The target was a bacterial DUF2249 domain-containing protein, and the binder a 115-residue nanobody (VHH). Every structure and binding effect described here was predicted by computation, not measured. Residues are numbered sequentially along each chain, not by an antibody scheme.

Target sequence: MQTYAKVINVPDFPPKEKHPTIFNGFDELASGEMMMIVNDHDPRPLLYQFMLERPEQFSWEYLEEGPETWKVAISKK

Starting design: QVQLVESGGALVQPGGSLRLSCAASGFTLVPMIVRWYRQAPGKEREWVAGMIMKVDFTSYEDSVKGRFTISRDDARNTVYLQMNSLKPEDTAVYYCNVKKKRNYWGQGTQVTVSS

Structure prediction before any mutation:
Amino acid sequence: MQTYAKVINVPDFPPKEKHPTIFNGFDELASGEMMMIVNDHDPRPLLYQFMLERPEQFSWEYLEEGPETWKVAISKK
Amino acid sequence: QVQLVESGGALVQPGGSLRLSCAASGFTLVPMIVRWYRQAPGKEREWVAGMIMKVDFTSYEDSVKGRFTISRDDARNTVYLQMNSLKPEDTAVYYCNVKKKRNYWGQGTQVTVSS
């Protein structure tokens, strides 16, 4: 059974708050926990930010790939 | 043999500019992820900026955003960090990093921003 420690609906946040909200949420995860990101477009740029800023600390799985709703599970290693 | 070499560090006045280079030998940067870090005396090494070379995506730490810019010259197998509007708090040894199976680091290049 998949349970998410956090669910973040990214469109709910102003642009300046998106990165800190997501990354603070990730940093608060315990090892082995996961969070879900819900977005209205492909969050691929967020994947790239994780690859640059949290190398080797996460895994990324698309749960839903649009066209209107995109969902990604981000797990903390 | 794999090697990263940073260069371009110097003493510069506040408000000045520098361009750092990270030149790779023994492997090609283009499929890699290149990160710039810096370490001031007595502080931990901190991430400054990075580029995912394959998709030409860049990102910057908030305190340098708008002042620092990563660029590349694939023919020279080199990544650059253009640093503008330099401040005393930018004083540090700057390192480039590439991760394959393990982390590769250069020896670092000293940037000093002082009157």

The starting design sat against a helical stretch of the target (P45, Y48, Q49, M51, L52 and E53) and the loop that follows it (P55 and E56). From CDR2, binder F57 lay against target P45, Y48, Q49 and L52, I52 against Y48, M51 and L52, and V55 against Y48. Framework W47 covered target L52 and E53. In CDR1, R35 hydrogen-bonded to the backbone of target M51 and L52 and rested on P55. In CDR3, K99 formed a salt bridge with target E56.

## Trial 1: V30S+K99Q

The predicted effect of V30S+K99Q was positive. Binder position 30, in CDR1, made no lasting target contact as valine or serine. In CDR3, the neutral Q99 gave up the salt bridge to target E56 and only grazed P55 and E56, while binder N103 gained a hydrogen bond to E56. The salt bridge thus seemed dispensable, though neither substitution could be credited alone. The pair became the running best.

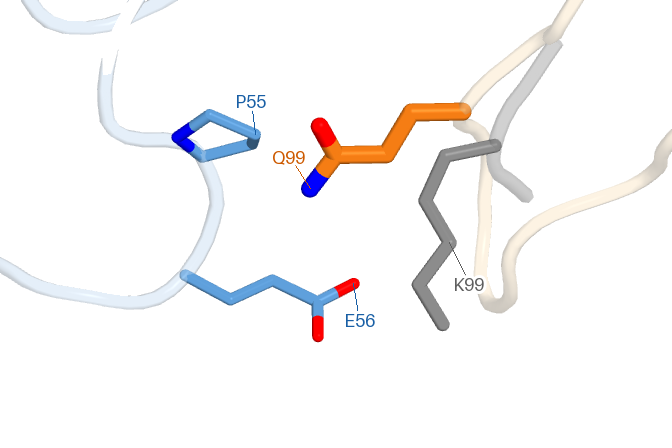
K99Q is shown near target P55 and E56, with the old side chain gray, the new one orange and target residues blue. In every panel, a dashed line is a polar contact in that particular model; the text counts only contacts that most of the models share.

## Trial 2: F57I+Q99K

F57I+Q99K was computed to be strongly unfavorable. The variant could not be placed reliably on the target, so its contacts were unknown. Binder F57 had spanned target P45, Y48, Q49 and L52, whereas Q99 had been peripheral. Since lysine at 99 had been accommodated in the starting design, loss of the aromatic ring was the likelier cause.

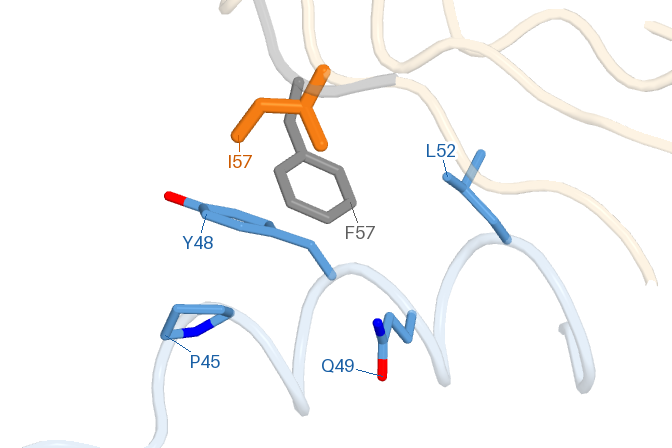
F57I is shown with target P45, Y48, Q49 and L52.

## Trial 3: F57R

On its own, F57R was predicted to be highly deleterious, leaving no dependable binding mode. Arginine is long enough to reach the target helix, but it puts a flexible, charged group where a flat hydrophobic ring had been. That probably suited the nonpolar surfaces of target P45, Y48 and L52 poorly.

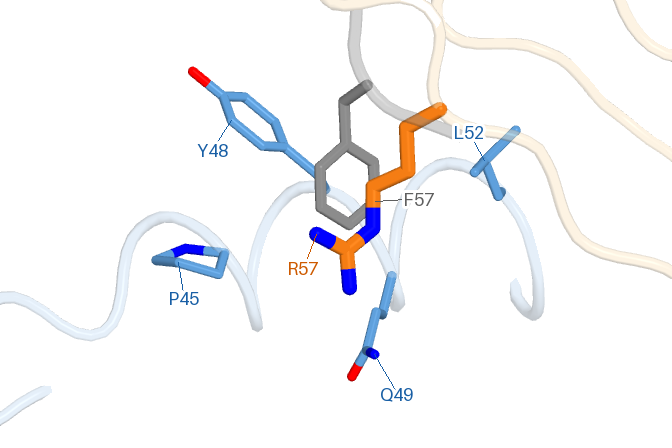
F57R is shown beside target P45, Y48, Q49 and L52.

## Trial 4: S59Y

S59Y, in CDR2, was expected to hurt badly, and the complex could no longer be modelled with confidence. The small serine had only brushed target Q49, L52 and E53. A rigid, bulky ring may not have fitted so close to the helix, so light contact did not necessarily mean spare room.

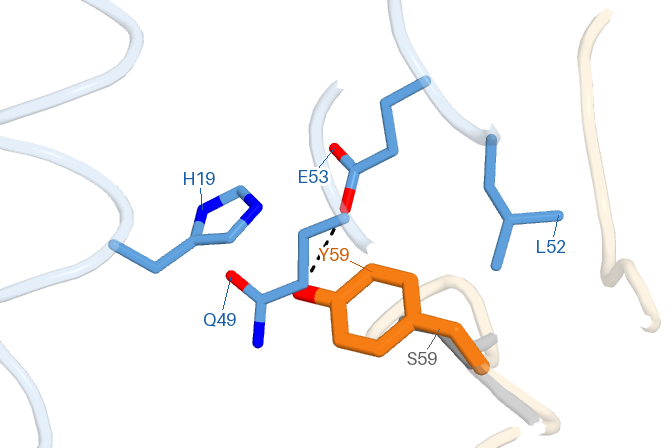
S59Y is shown with target H19, Q49, L52 and E53.

## Trial 5: R35L

For R35L, in CDR1, the predicted effect was negative. Leucine still lay against target L52 and P55, as arginine had, but its side chain could not donate hydrogen bonds to the backbone of target M51 and L52. The bond from binder N103 to target E56 also disappeared. Hydrophobic contact apparently did not make up for these polar interactions.

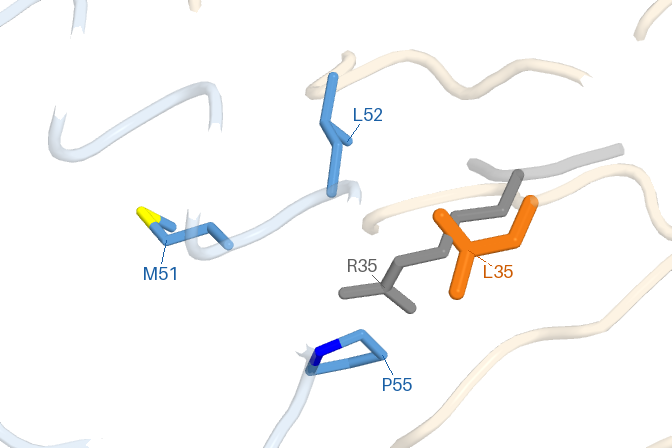
R35L is shown near target M51, L52 and P55.

## Trial 6: F57L

The substitution F57L was computed to be very unfavorable, with no trustworthy placement of the binder. Leucine kept the hydrophobic character of phenylalanine but not its broad, flat face. Hydrophobicity alone therefore seemed insufficient to cover the target helix from P45 to L52.

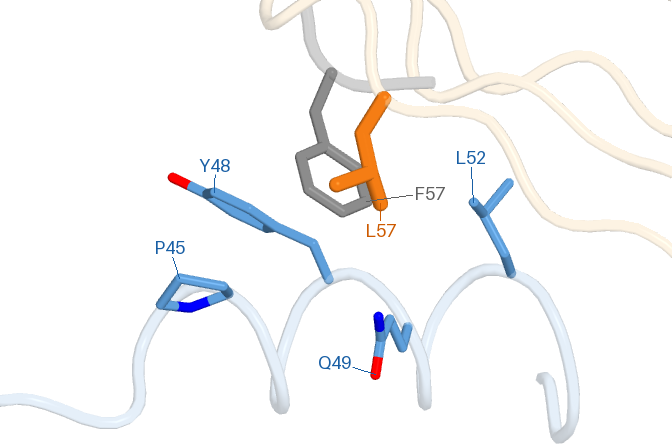
F57L is shown against target P45, Y48, Q49 and L52.

## Trial 7: R35V

R35V was predicted to be deleterious. The short valine made only glancing contact with target L52, losing arginine's backbone hydrogen bonds and its contact with P55. Binder Q99 now rested on target P55, but N103 lost its bond to E56, and the exchange apparently fell short.

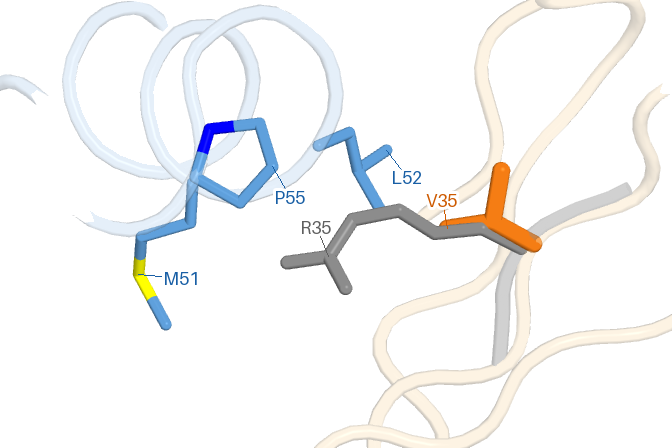
R35V is shown with target M51, L52 and P55.

## Trial 8: S59P+Q99Y

Together, S59P+Q99Y had a large negative predicted effect, and no credible arrangement of the complex emerged. Both original residues had touched the target lightly, S59 at the helix and Q99 at P55 and E56. Proline could have distorted the CDR2 backbone, or tyrosine could have crowded the target loop; the trial did not separate these possibilities.

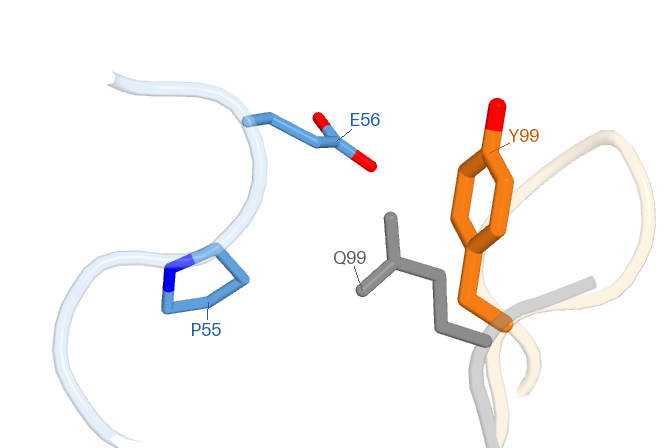
Q99Y is shown near target P55 and E56, with the variant laid onto the earlier design's pose.

## Trial 9: F57H+S59N

F57H+S59N was expected to hurt severely, and the binder's position became uncertain. Histidine kept a ring at 57, though a smaller and more polar one than had covered target P45, Y48 and L52. Asparagine added a little bulk near target Q49 and E53. Earlier results pointed toward F57H, without isolating it.

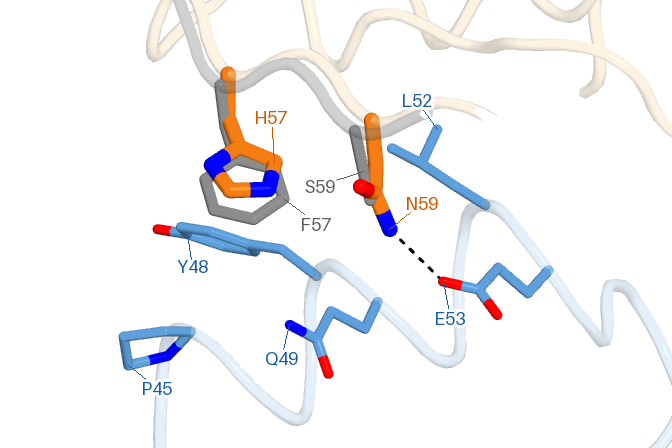
F57H and S59N are shown with target P45, Y48, Q49, L52 and E53.

## Trial 10: R35S

R35S was computed to be unfavorable. Like valine, serine only skimmed target L52, while binder Q99 settled on P55 and N103 lost its bond to E56. Serine can donate a hydrogen bond, but it was presumably too short to reach the target backbone. The position seemed to need reach as well as polarity.

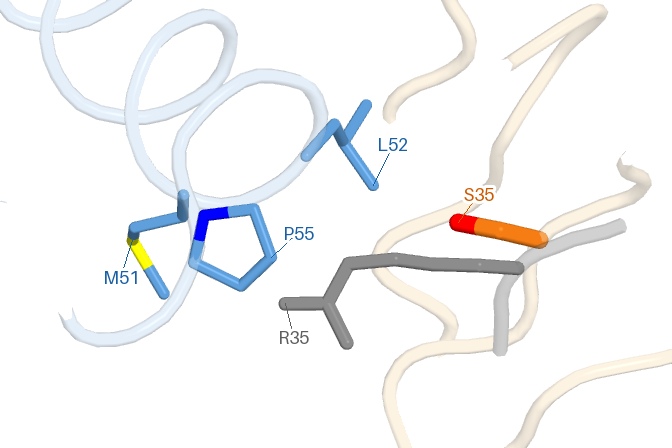
R35S is shown beside target M51, L52 and P55.

## Trial 11: F57V

The predicted effect of F57V was strongly negative, with no reliable model of the bound state. Small and branched close to the backbone, valine probably could not span the surface from target P45 to L52 that phenylalanine had covered.

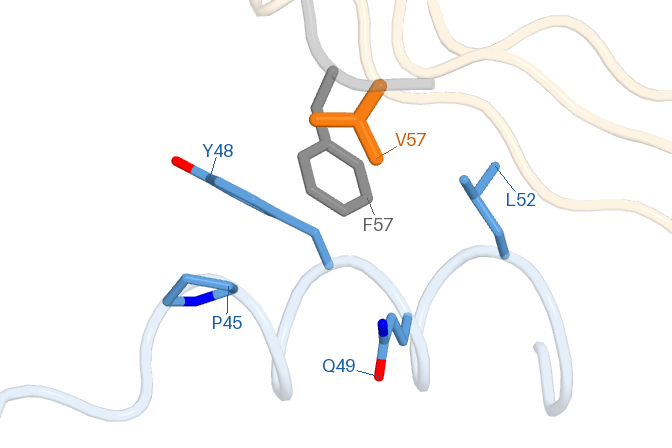
F57V is shown with target P45, Y48, Q49 and L52.

## Trial 12: S59R+N103G

The pair S59R+N103G was predicted to be deleterious. Binder R59 lay against target Q49 and L52 more fully than serine had, suggesting that a long, flexible side chain could be accommodated there. In CDR3, G103 lost the hydrogen bond to target E56 and kept no consistent contact. That loss may have outweighed the added packing, although arginine could also have contributed to the decline.

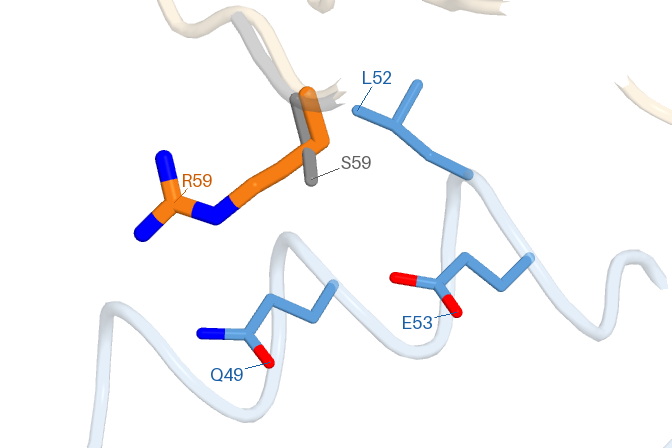
S59R is shown near target Q49, L52 and E53.

## Trial 13: M51Q

M51Q, in the binder's CDR2, was expected to help. Methionine and glutamine each made only marginal contact with target L52, so the contacts did not explain the gain. The substitution was carried forward, joining V30S+K99Q in the running best.

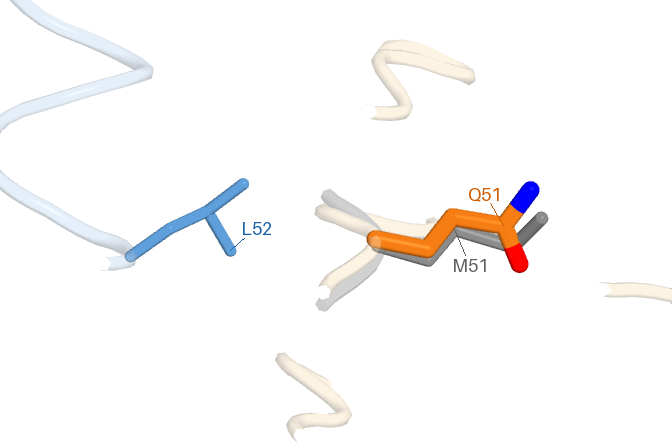
Binder M51Q is shown beside target L52.

## Trial 14: F57Q

On this updated background, F57Q was computed to be highly unfavorable, and the binder found no convincing position. A flexible polar amide was presumably a poor replacement for the ring against target P45, Y48 and L52, even without arginine's charge.

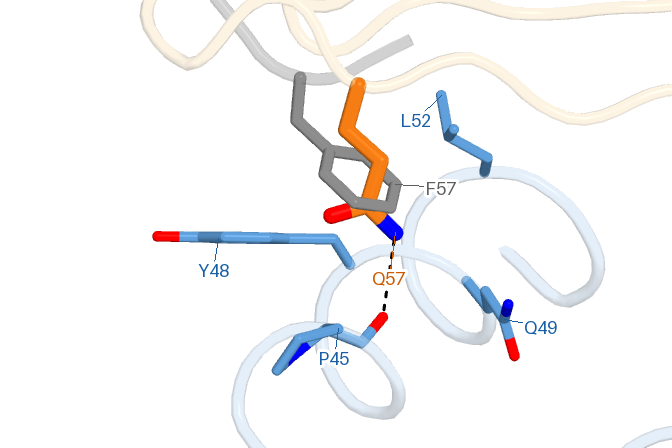
F57Q is shown with target P45, Y48, Q49 and L52.

## Trial 15: F57V

F57V, now combined with binder Q51, was again predicted to be severely deleterious. As before, the complex could not be modelled reliably. Whatever Q51 contributed, it did not seem to offset losing the ring from the target helix.

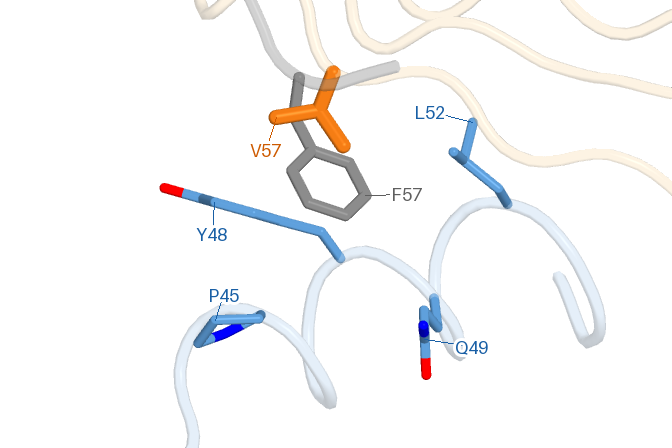
F57V is shown against target P45, Y48, Q49 and L52.

## Trial 16: S59N

S59N alone was predicted to be neutral. Serine had lightly touched target Q49 and L52, and asparagine did the same while also brushing E53. This tolerance strengthened the inference that histidine had caused the loss in trial 9, although the backgrounds differed at binder position 51. The running best kept serine.

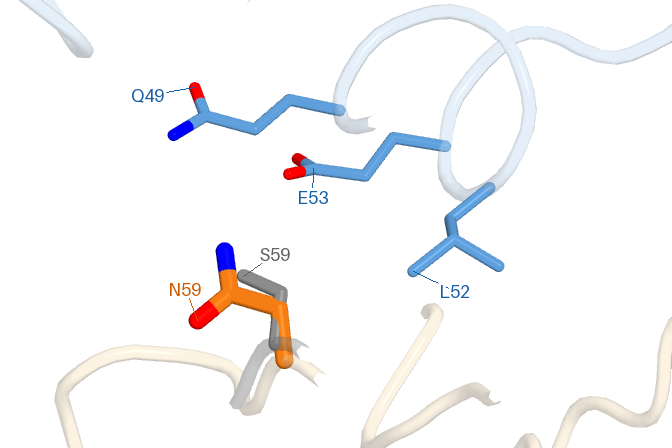
S59N is shown near target Q49, L52 and E53.

## Trial 17: N103I

N103I, in CDR3, had a large positive predicted effect. Isoleucine traded asparagine's hydrogen bond to target E56 for packing against both P55 and E56. A proline ring and the carbon chain of a glutamate offer nonpolar surface, which plausibly suited a hydrophobic partner better than an exposed hydrogen bond competing with water. Binder S59 also gained a hydrogen bond to target Q49, while F57 lost contact with that residue. This variant became the running best.

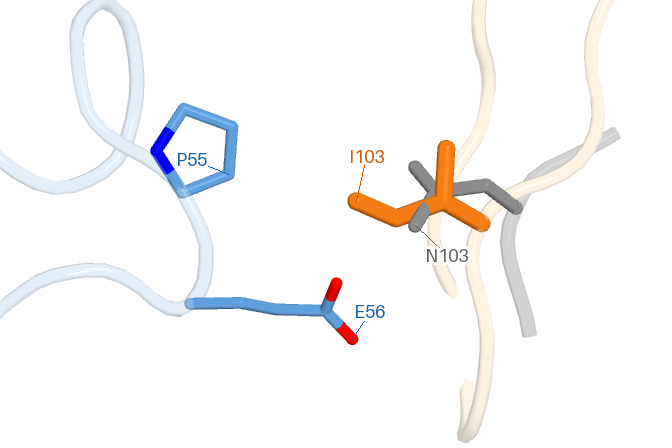
N103I is shown with target P55 and E56.

## Trial 18: V55M+S59T

V55M+S59T, both in CDR2, was expected to hurt greatly. Binder M55 lay on target Y48 just as valine had. T59 lost serine's hydrogen bond to target Q49 and merely grazed L52 and E53, while F57 regained contact with Q49. The lost bond was a plausible cause, but a cost from the longer methionine could not be excluded.

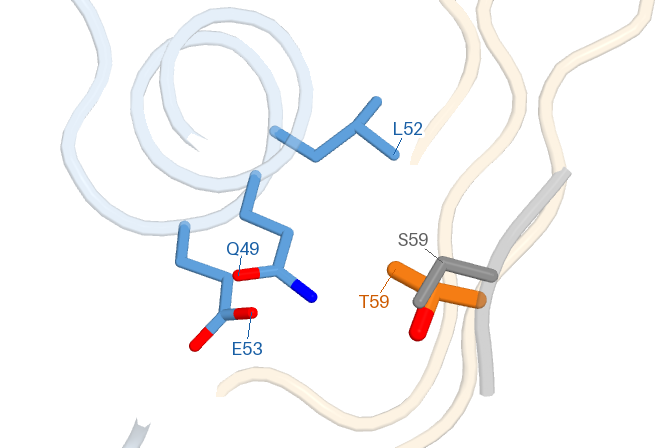
S59T is shown beside target Q49, L52 and E53.

## Trial 19: R35F+V55I

R35F+V55I was computed to be very unfavorable, leaving the bound arrangement unresolved. Phenylalanine could not make arginine's hydrogen bonds to the backbone of target M51 and L52, and its ring may have crowded P55. Isoleucine slightly enlarged the side chain facing target Y48. R35F was the more drastic change, but its share of the loss was unknown.

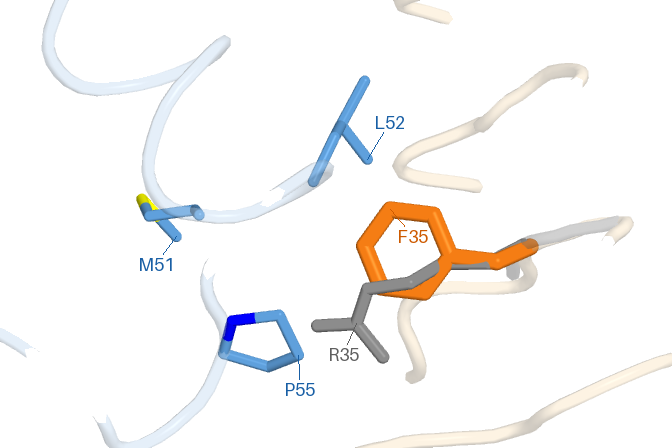
R35F is shown near target M51, L52 and P55, with the variant laid onto the earlier design's pose.

## The final design and the target's preferences

The best design overall came from trial 17 and carried V30S+M51Q+K99Q+N103I. It was predicted to be far better than the start, with a confidently modelled interface.

Final design: QVQLVESGGALVQPGGSLRLSCAASGFTLSPMIVRWYRQAPGKEREWVAGQIMKVDFTSYEDSVKGRFTISRDDARNTVYLQMNSLKPEDTAVYYCNVQKKRIYWGQGTQVTVSS

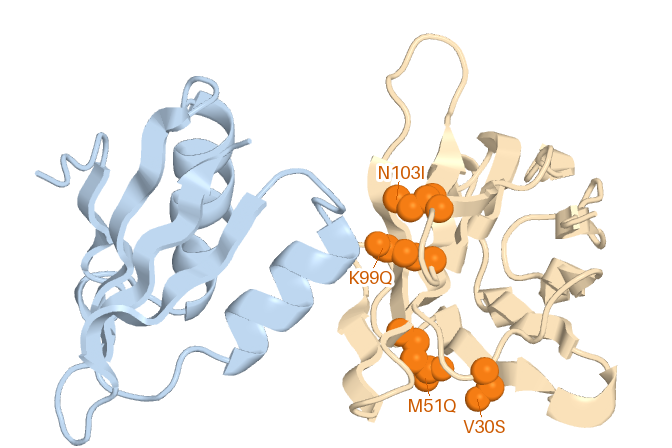
The whole final complex is shown with the target pale blue, the binder pale orange and side chains that differ from the start as orange spheres.

The predictions favored a broad, nonpolar aromatic ring at binder position 57, over target P45, Y48 and L52. Every variant lacking F57 lost its reliable placement, whether the replacement was aliphatic, polar or charged. At binder position 35 they favored arginine, a long hydrogen-bond donor able to reach the backbone of target M51 and L52; leucine, valine and serine all fared worse. At 103, hydrophobic isoleucine against target P55 and E56 was much preferred to asparagine, and a salt bridge from binder 99 appeared unnecessary.

Binder W47, I52 and V55 completed the hydrophobic cover of the helix, though none was varied alone. Glutamine was favored at binder 51 for reasons the contacts did not reveal. At 59, the predictions favored a small polar residue, with serine bonding to target Q49 in the final design. They argued against tyrosine there, against removing the ring at 57, and against giving up the backbone hydrogen bonds at 35.